Varying an antibody against a metal-sulfur cluster assembly factor

The target is a metal-sulfur cluster assembly factor from Chloroflexota: MDENQGATTFQGGGTAMTRQAADQNSLREAILARLATVIDPETGVNVVRMRLIEELTVDEKGMASYKFHPSSPLCPMAVSLALSIRQTVAEVEGVTGQEIEVVGYIKADELNNILREVVE

The starting binder is an antibody Fv, with heavy and light variable domains: VH: QVQLVQSGAEVKKPGASVKVSCKAFGYTFTNSIIHWVRQAPGQGLEWVGWINPDTGLTNYAQKFQGRVTMTRDTSISTAYMELSRLRSDDTAVYYCARPGYDHPLGGIWGQGTMVTVSS VL: DIQMTQSPSSVSASVGDRVTIACRASESIYFDLNWYQQRPGKAPQLLIYAADELQSGVPSRFSGSGSGTDFTLTINSLQPEDFATYYCQQGFLMHLTFGGGTKLEIK

Folding the sequences together gives this model.
């Protein structure tokens, strides 16, 4: 796995683009597989099967972008699950960053603030 | 009107078991977690555990593991809490509670069931 | 389990006073903190959920604040009906614990 060789000296630029597209799809699948280990303790079901992860995409740099949609606007697990999801995505090899957006939750703005890294 | 109605007071001897019921009215029973909370006379509130009436999944406070069993009968919209091997310090009012408007625990409480454990 | 430390254990105040009650969690619970009022002989009633959200029907003289480990319940302009015991409660990871309670007594 060669994550630091973005602009390589290879003559195969088109081949590199094809590998980058396959790497993006492979990384997206790796993220989903890892997220399937995140279990909602109330239901006993993982967050992917519960369809709490929406619009997951991965760009050519390894930046993941997705929405977290709790099962109800008052989900008591929203904070705990969101933190587990973010940590799990961060642990996937190849992920260089992430943009998580909480939607459909009564305190979505507050939770989105918590989920963003604090930078001065 | 949303309401939780509990079974009546119980007097038990040490070593016995007690089963408290909590019947739901005015909402779809399987849509909300039921919590059990107790309060010894003159003391604070102590969480016992919860049951998901839809799945039957339970979660118990560590203090009660091995002595508490929570069940439900969805056909009569009723949750149960059974506490075994009773001791005098289990004397308390036992409440069932469900989420009310916009909150998972504290909106709707049963009237409480006094369980007295004495020799 | 996450431990909740509530202070003071009792407070004596007059009608019209501003009263504050503190609650501290042993580890961060973010905003998963609720406040309850229990009048003598009654079941507890929810006042505030998610640290600062007022439950429907609760007078606006009640407010909550805080996040992380430190939380405060404030009663502005204390009324005679506010004589009760107040509990904080955390629900993080669906493993609930309560603070020890604060008894509010009218002078």
């Amino acid at each position: 796995m060669d994550e630091n060789q973005g602009a390589t000296t290879f003559q195969g630029g088109g081949t590199a683009m094809t590998r980058q597209a396959a790497d993006q799809n492979s990384l997206r699948e790796a993220i989903l597989a890892r997220l399937a280990t995140v279990i909602d303790p109330e239901t006993g079901v993982n967050v992917v099967r519960m369809r709490l992860i929406e619009e997951l995409t991965v760009d050519e740099k390894g930046m993941a972008s997705y929405k977290f949609h709790p099962s109800s606007p008052l989900c008591p697990m929203a904070v705990s699950l969101a933190l587990s999801i973010r940590q799990t995505v961060a642990e996937v090899e190849g992920v260089t960053g992430q943009e998580i957006e909480v939607v459909g939750y009564i305190k979505a703005d507050e939770l989105n603030n918590i989920l963003r890294e604090v930078v001065e | 009107q949303v309401q939780l109605v509990q079974s009546g007071a119980e007097v038990k001897k040490p070593g016995a078991s007690v089963k408290v019921s909590c019947k739901a009215f005015g909402y779809t029973f399987t849509n909300s977690i039921i919590h059990w909370v107790r309060q010894a006379p003159g003391q604070g509130l102590e969480w016992v555990g919860w049951i998901n009436p839809d799945t039957g999944l339970t979660n118990y406070a560590q203090k009660f593991q091995g002595r508490v069993t929570m069940t439900r009968d969805t056909s009569i919209s009723t949750a149960y809490m059974e506490l075994s091997r009773l001791r005098s310090d289990d004397t308390a009012v036992y409440y069932c509670a469900r989420p009310g408007y916009d909150h998972p625990l504290g909106g709707i409480w049963g009237q409480g069931t006094m369980v007295t454990v004495s020799s | 389990d996450i431990q909740m430390t509530q202070s003071p254990s009792s407070v004596s105040a007059s009608v019209g006073d501003r009263v504050t009650i503190a609650c501290r969690a042993s580890e961060s619970i973010y905003f998963d903190l609720n406040w309850y009022q229990q009048r003598p002989g009654k079941a507890p009633q929810l006042l505030i959920y998610a640290a600062d959200e007022l439950q429907s029907g609760v007078p606006s003289r009640f407010s909550g604040s805080g996040s992380g480990t430190d939380f405060t319940l404030t009663i502005n302009s204390l009324q005679p009906e506010d004589f009760a015991t107040y509990y904080c409660q955390q629900g993080f990871l669906m493993h609930l614990t309560f603070g020890g309670g604060t008894k509010l007594e009218i002078k």

Residues are numbered sequentially along each chain, without an antibody numbering scheme. Every structure and binding effect here comes from computational prediction, and none is measured.

The site combines target loops at Pro41 to Gly44, Ser71 to Met77 and Tyr105 to Lys107 with the helical residues Val79, Ser80, Leu83, Glu110, Leu111 and Ile114. In the starting design, our first running best, the heavy chain rests on the first loop, while the light chain covers the helices and reaches the other two.

Step 1. Replacing light aspartate 32 to phenylalanine and light glutamate 53 to tryptophan is predicted to be very damaging. Light Asp32 sits against target Val79, and light Glu53 forms a salt bridge with target Lys107. The variant cannot be placed reliably, so lost charge and added bulk are only possible explanations.

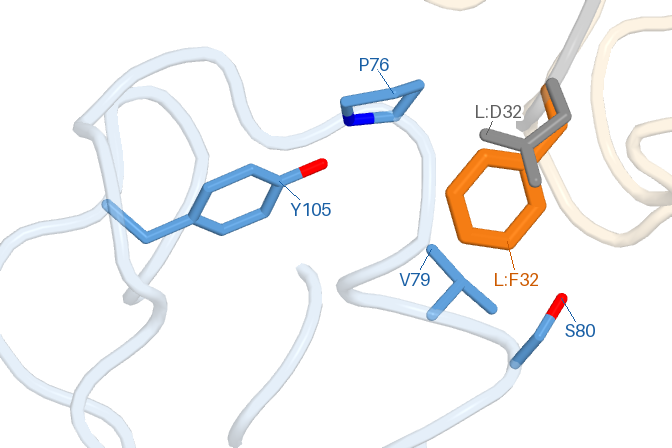
Light aspartate 32 to phenylalanine is overlaid on the earlier pose near target Val79 and Tyr105, with the old side chain gray, the new one orange and target residues blue. In every panel, a dashed line is a polar contact in that particular model; the text follows the consensus of the predictions, so the two can differ.

Step 2. With light aspartate 32 to glycine and light phenylalanine 92 to leucine, predicted binding is much weaker. The original side chains lie against target Val79 and Ser80, respectively. Shrinking both may remove support along this helix, though the new contacts are uncertain.

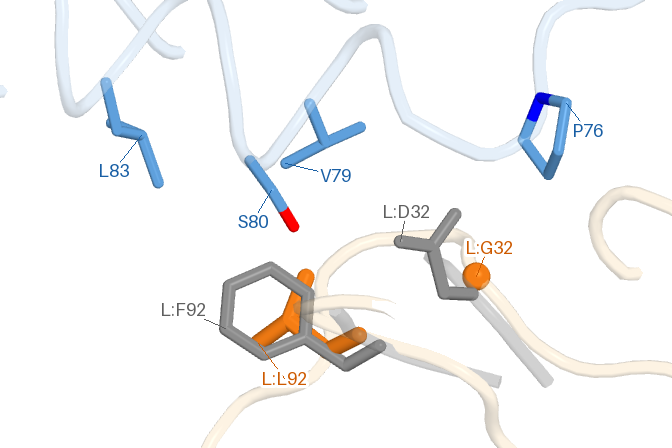
Light phenylalanine 92 to leucine and aspartate 32 to glycine appear with target Val79 and Ser80.

Step 3. Heavy leucine 57 to lysine, paired with light phenylalanine 31 to leucine, is predicted to be severely damaging. Heavy Leu57 meets target Thr43, while light Phe31 nestles among target Val79, Tyr105, Lys107, Glu110, Leu111 and Ile114. Leucine might fill that pocket poorly, but no dependable pose emerges and either replacement could be responsible.

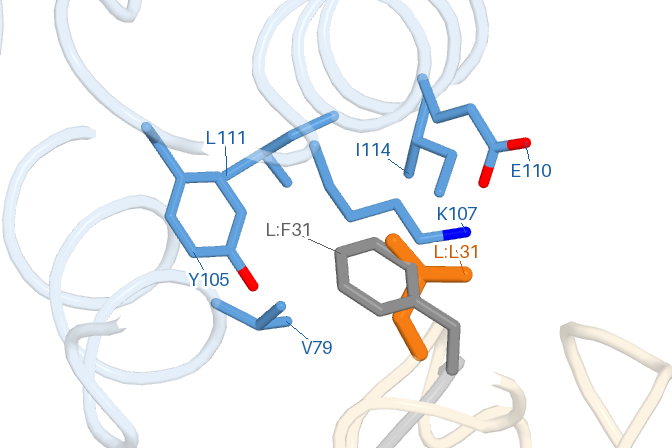
Light phenylalanine 31 to leucine is shown among target Val79, Tyr105, Leu111 and Ile114.

Step 4. A variant with light tyrosine 30 to asparagine and light glutamate 53 to aspartate is predicted to bind far more weakly. Light Tyr30 covers a hydrophobic patch of target Val79, Leu83 and Ile114. Asparagine offers less nonpolar surface, and aspartate has less reach toward target Lys107, although the variant's placement is unresolved.

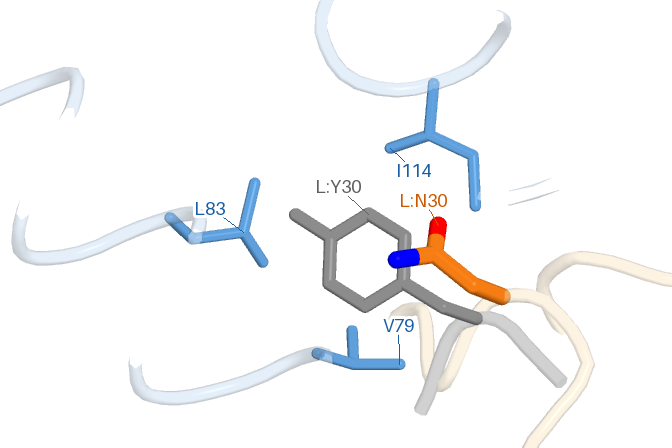
Light tyrosine 30 to asparagine is overlaid on the earlier pose beside target Val79, Leu83 and Ile114.

Step 5. Heavy asparagine 52 to arginine and heavy histidine 103 to phenylalanine together weaken predicted binding. The originals only graze target Glu42 and Leu74, respectively. With no trustworthy pose for the variant, these slight contacts do not explain the loss.

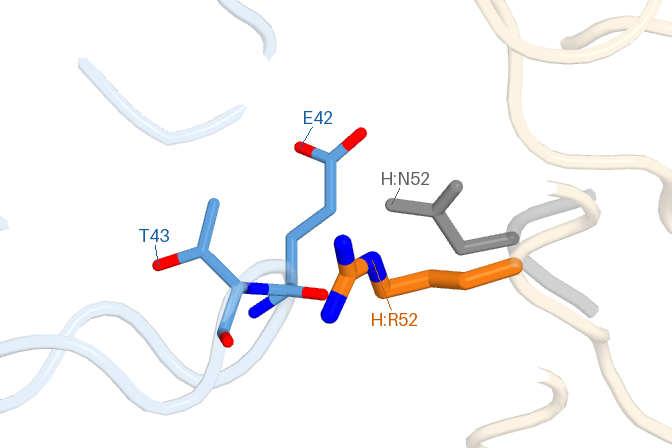
Heavy asparagine 52 to arginine is superimposed on the earlier pose near target Glu42 and Thr43.

Step 6. Light tyrosine 30 to arginine plus light phenylalanine 92 to aspartate is predicted to be highly damaging. Rings that lie on the target helix around Val79 and Ser80 give way to charged groups. Burying charge is costly, which may matter here, but the new arrangement is unclear.

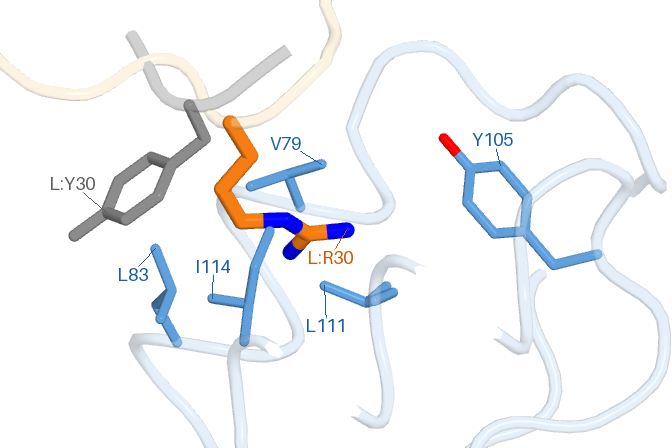
Light tyrosine 30 to arginine is superimposed on the earlier pose near target Val79, Leu83 and Ile114.

Step 7. Predicted binding is far weaker with light tyrosine 30 to histidine and light phenylalanine 31 to tyrosine. Both originals contact target Val79 and Ile114, and the variant finds no convincing fit. Since both replacements are aromatic, ring size or polarity may matter too. The starting design remains the running best.

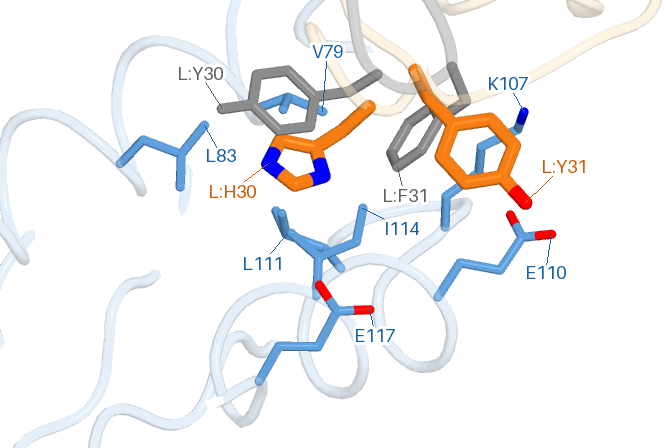
Light phenylalanine 31 to tyrosine and tyrosine 30 to histidine appear with target Val79, Leu111 and Ile114.

Step 8. With heavy threonine 55 to isoleucine and light glycine 91 to threonine, the antibody is predicted to bind much more tightly. Heavy position 55 trades a faint contact with target Glu42 for faint ones with Thr43 and Gly44. Light Thr91 brushes target Pro76 and Met77, where glycine has no consistent contact, and light Phe92 gains a backbone hydrogen bond to target Ser80. The benefit may come from better seating of the loops. Both replacements enter the running best.

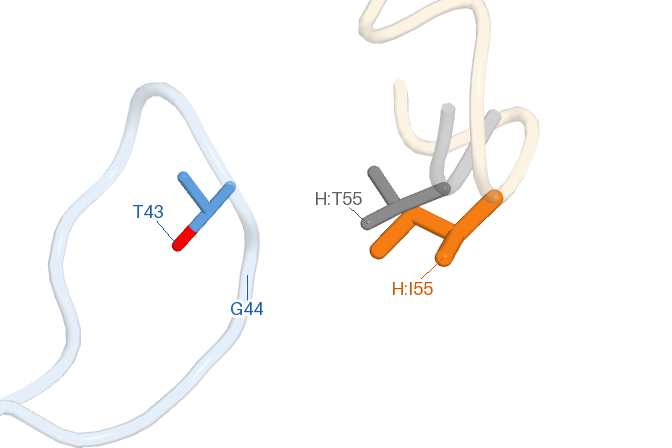
Heavy threonine 55 to isoleucine is shown near target Thr43 and Gly44, with the old binder overlaid on the new pose.

Step 9. Light threonine 91 to serine and light methionine 94 to isoleucine are predicted to be tolerated, with binding about unchanged. Serine skims target Pro76 and Met77 as threonine does. Isoleucine keeps methionine's contacts with target Pro41 and Met77 but drops Glu42. Similar chemistry seems to do a similar job, and neither replacement is kept.

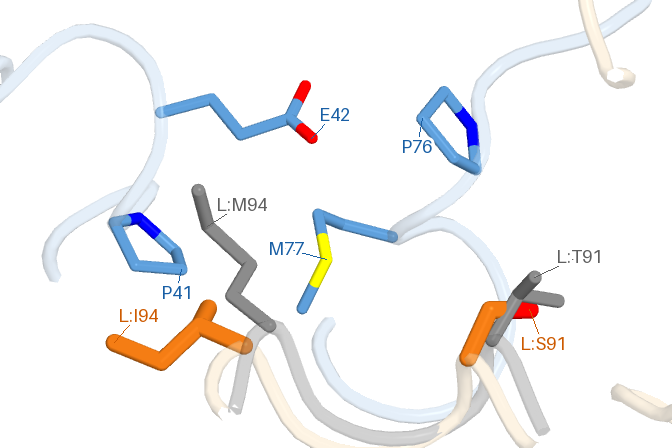
Light methionine 94 to isoleucine and threonine 91 to serine appear with target Pro41, Glu42, Pro76 and Met77.

Step 10. Heavy asparagine 31 to aspartate with heavy proline 99 to glutamine is predicted to be advantageous. Heavy position 31 has no lasting target contact in either form. Where proline hardly reaches target Glu42, glutamine hydrogen bonds to it and rests on target Pro76. Heavy Ile55 and Leu57 also settle against target Thr43, and heavy Tyr101 gains a backbone hydrogen bond to target Ser72. An amide donor suits a carboxylate, though glutamine is not tested alone. Both replacements carry forward.

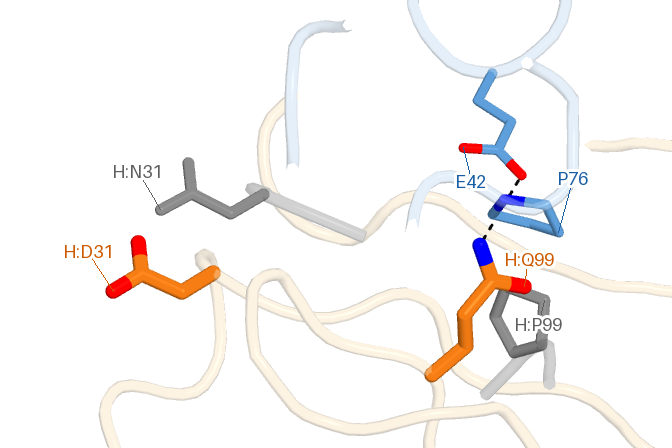
Heavy proline 99 to glutamine and asparagine 31 to aspartate are drawn with target Glu42 and Pro76.

Step 11. Predicted binding becomes much weaker with heavy asparagine 52 to tyrosine and light aspartate 52 to glutamate. In the running best, heavy Asn52 hydrogen bonds to the backbone of target Glu42, and light Asp52 forms a salt bridge with target Lys107. Longer side chains may upset either geometry, but the variant's pose is too uncertain to tell.

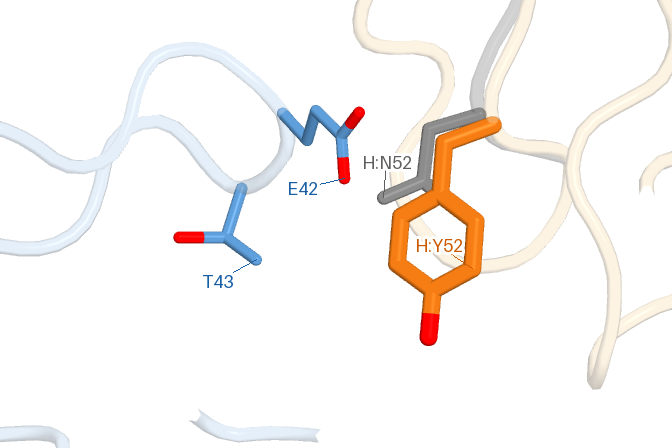
Heavy asparagine 52 to tyrosine is overlaid on the earlier pose beside target Glu42 and Thr43.

Step 12. Light glutamate 53 to tryptophan and light threonine 91 to methionine are predicted to be damaging together. Tryptophan lies on target Leu74 and Ile106, and methionine meets target Pro76 more fully than threonine. Light Leu93 also gains a backbone hydrogen bond to target Ser80. However, a salt bridge to target Lys107 disappears, as does packing by heavy Trp50, Ile55 and Leu57 around target Glu42 and Thr43. These losses apparently outweigh the gains.

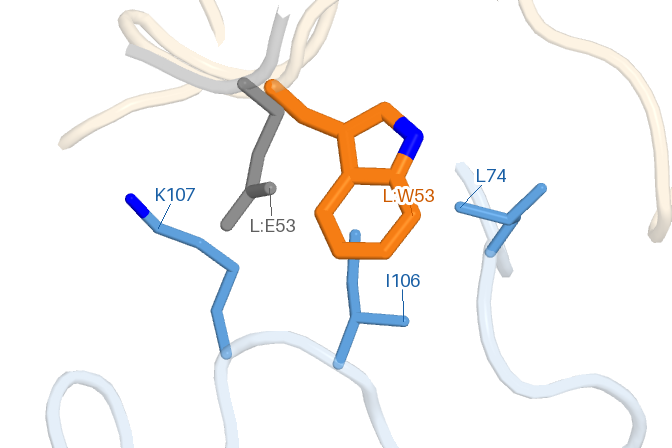
Light glutamate 53 to tryptophan is shown with target Leu74, Ile106 and Lys107.

Step 13. After heavy histidine 103 to glutamate and light leucine 93 to serine, predicted binding is stronger. Heavy position 103 only brushes target Leu74 before and after. Light Ser93 just reaches target Met77, whereas leucine has no regular partner. These contacts leave the improvement unexplained. Both replacements join the running best.

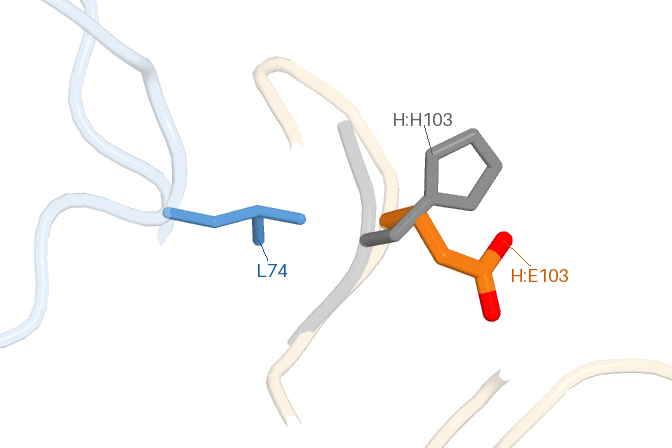
Heavy histidine 103 to glutamate is drawn beside target Leu74.

Step 14. Heavy tyrosine 101 to tryptophan and light methionine 94 to isoleucine leave predicted binding essentially level. Tryptophan preserves the backbone hydrogen bond to target Ser72 and the packing against Ser72 and Pro73, consistent with aromatic rings pairing well with proline. Isoleucine, like methionine, meets target Pro41. The running best is unchanged.

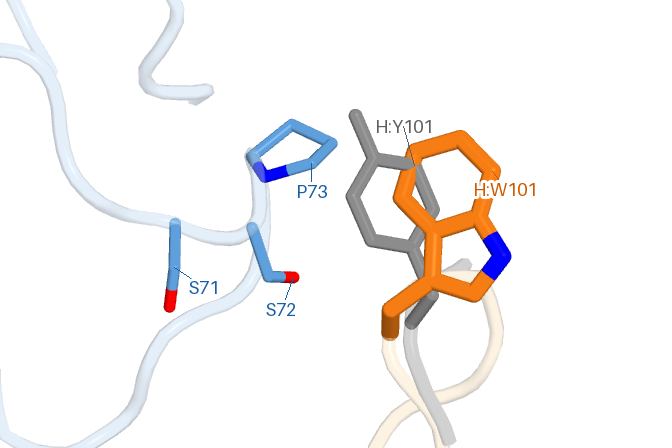
Heavy tyrosine 101 to tryptophan appears with target Ser71, Ser72 and Pro73.

Step 15. The variant carrying heavy glutamine 99 to isoleucine and heavy tyrosine 101 to serine is predicted to bind more weakly. Isoleucine still touches target Pro76 but cannot hydrogen bond to Glu42. Serine retains the backbone bond to target Ser72 but loses the ring's packing on Ser72 and Pro73. Heavy Leu57 and Pro104 also lose their packing against target Glu42 and Leu74, respectively. Any of these losses could contribute.

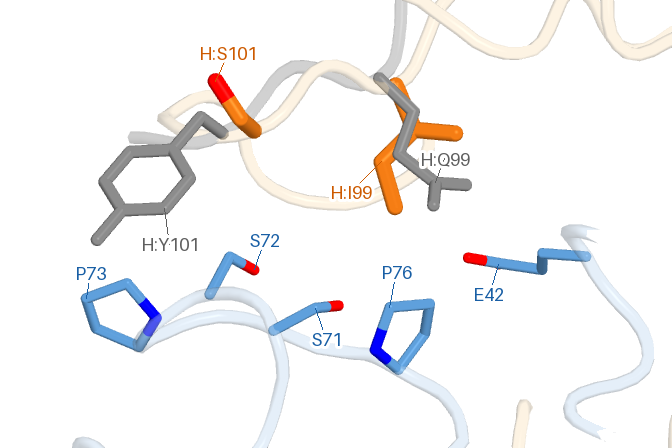
Heavy tyrosine 101 to serine and glutamine 99 to isoleucine appear with target Glu42, Ser72, Pro73 and Pro76.

Step 16. Light tyrosine 30 to leucine with light alanine 50 to tyrosine is predicted to be very damaging. Light Tyr50 keeps alanine's contact with target Lys107, adds Leu74, Tyr105 and Ile106, and hydrogen bonds to Tyr105 and the backbone of Leu74 and Cys75. Yet light Leu30 misses target Leu83, light Tyr49 comes off target Ile106, and light Phe92 off target Ser80. New contacts seemingly fail to compensate for disturbing the existing fit.

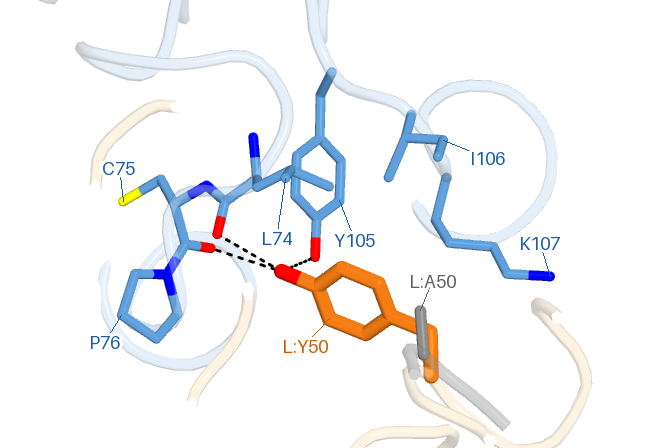
Light alanine 50 to tyrosine is shown among target Leu74, Cys75, Tyr105, Ile106 and Lys107.

Step 17. With light tyrosine 30 to methionine and light threonine 91 to glycine, predicted binding is far weaker. Methionine holds target Val79 and Ile114 but not Leu83, and glycine gives up threonine's slight contact with target Met77. Light Phe92 no longer rests on target Ser80, although heavy Tyr101 picks up target Ser71. The cost could come from losing the ring, undoing part of step 8, or both.

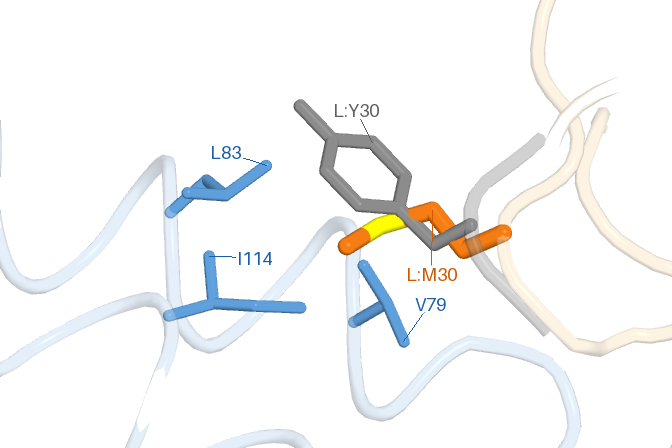
Light tyrosine 30 to methionine is drawn with target Val79, Leu83 and Ile114.

The overall best is the design from step 13: VH: QVQLVQSGAEVKKPGASVKVSCKAFGYTFTDSIIHWVRQAPGQGLEWVGWINPDIGLTNYAQKFQGRVTMTRDTSISTAYMELSRLRSDDTAVYYCARQGYDEPLGGIWGQGTMVTVSS VL: DIQMTQSPSSVSASVGDRVTIACRASESIYFDLNWYQQRPGKAPQLLIYAADELQSGVPSRFSGSGSGTDFTLTINSLQPEDFATYYCQQTFSMHLTFGGGTKLEIK

It carries heavy Asp31, Ile55, Gln99 and Glu103 with light Thr91 and Ser93, and is predicted to bind much more tightly than the start, with a confidently modelled interface.

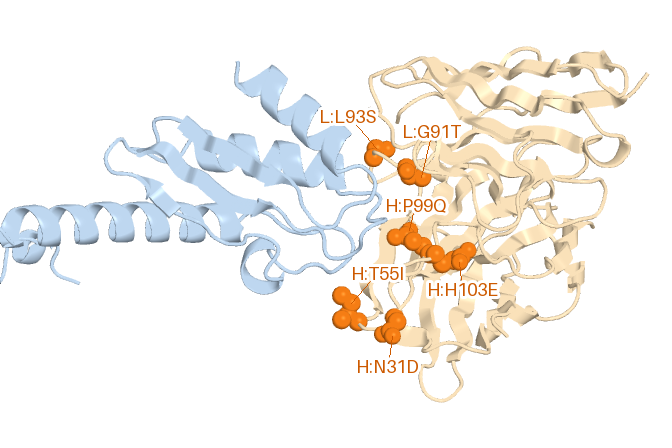
The whole final complex shows the target in pale blue, the binder in pale orange and side chains that differ from the start as orange spheres.

What does this target want from a binder? On its helices, the predictions favor aromatic side chains: light Tyr30 across target Val79, Leu83 and Ile114, light Phe31 in the neighboring pocket, and light Phe92 on target Val79 and Ser80. They also favor keeping light Asp32 beside target Val79, and a small light Ala50 with acidic light Asp52 and Glu53 around target Lys107.

On the target's loops, they favor hydrogen bond donors for Glu42, supplied by heavy Asn52 and Gln99, with hydrophobic support from heavy Ile33, Trp50, Ile55 and Leu57. Heavy position 101 appears to accept tyrosine or tryptophan, light 91 threonine or serine, and light 94 methionine or isoleucine.

The predictions argue against replacing the light chain's contact rings, even conservatively, altering the acids at target Lys107, enlarging heavy Asn52, or stripping the amide and ring from heavy 99 and 101. Because every step makes a pair of replacements, each preference for a single position remains an inference.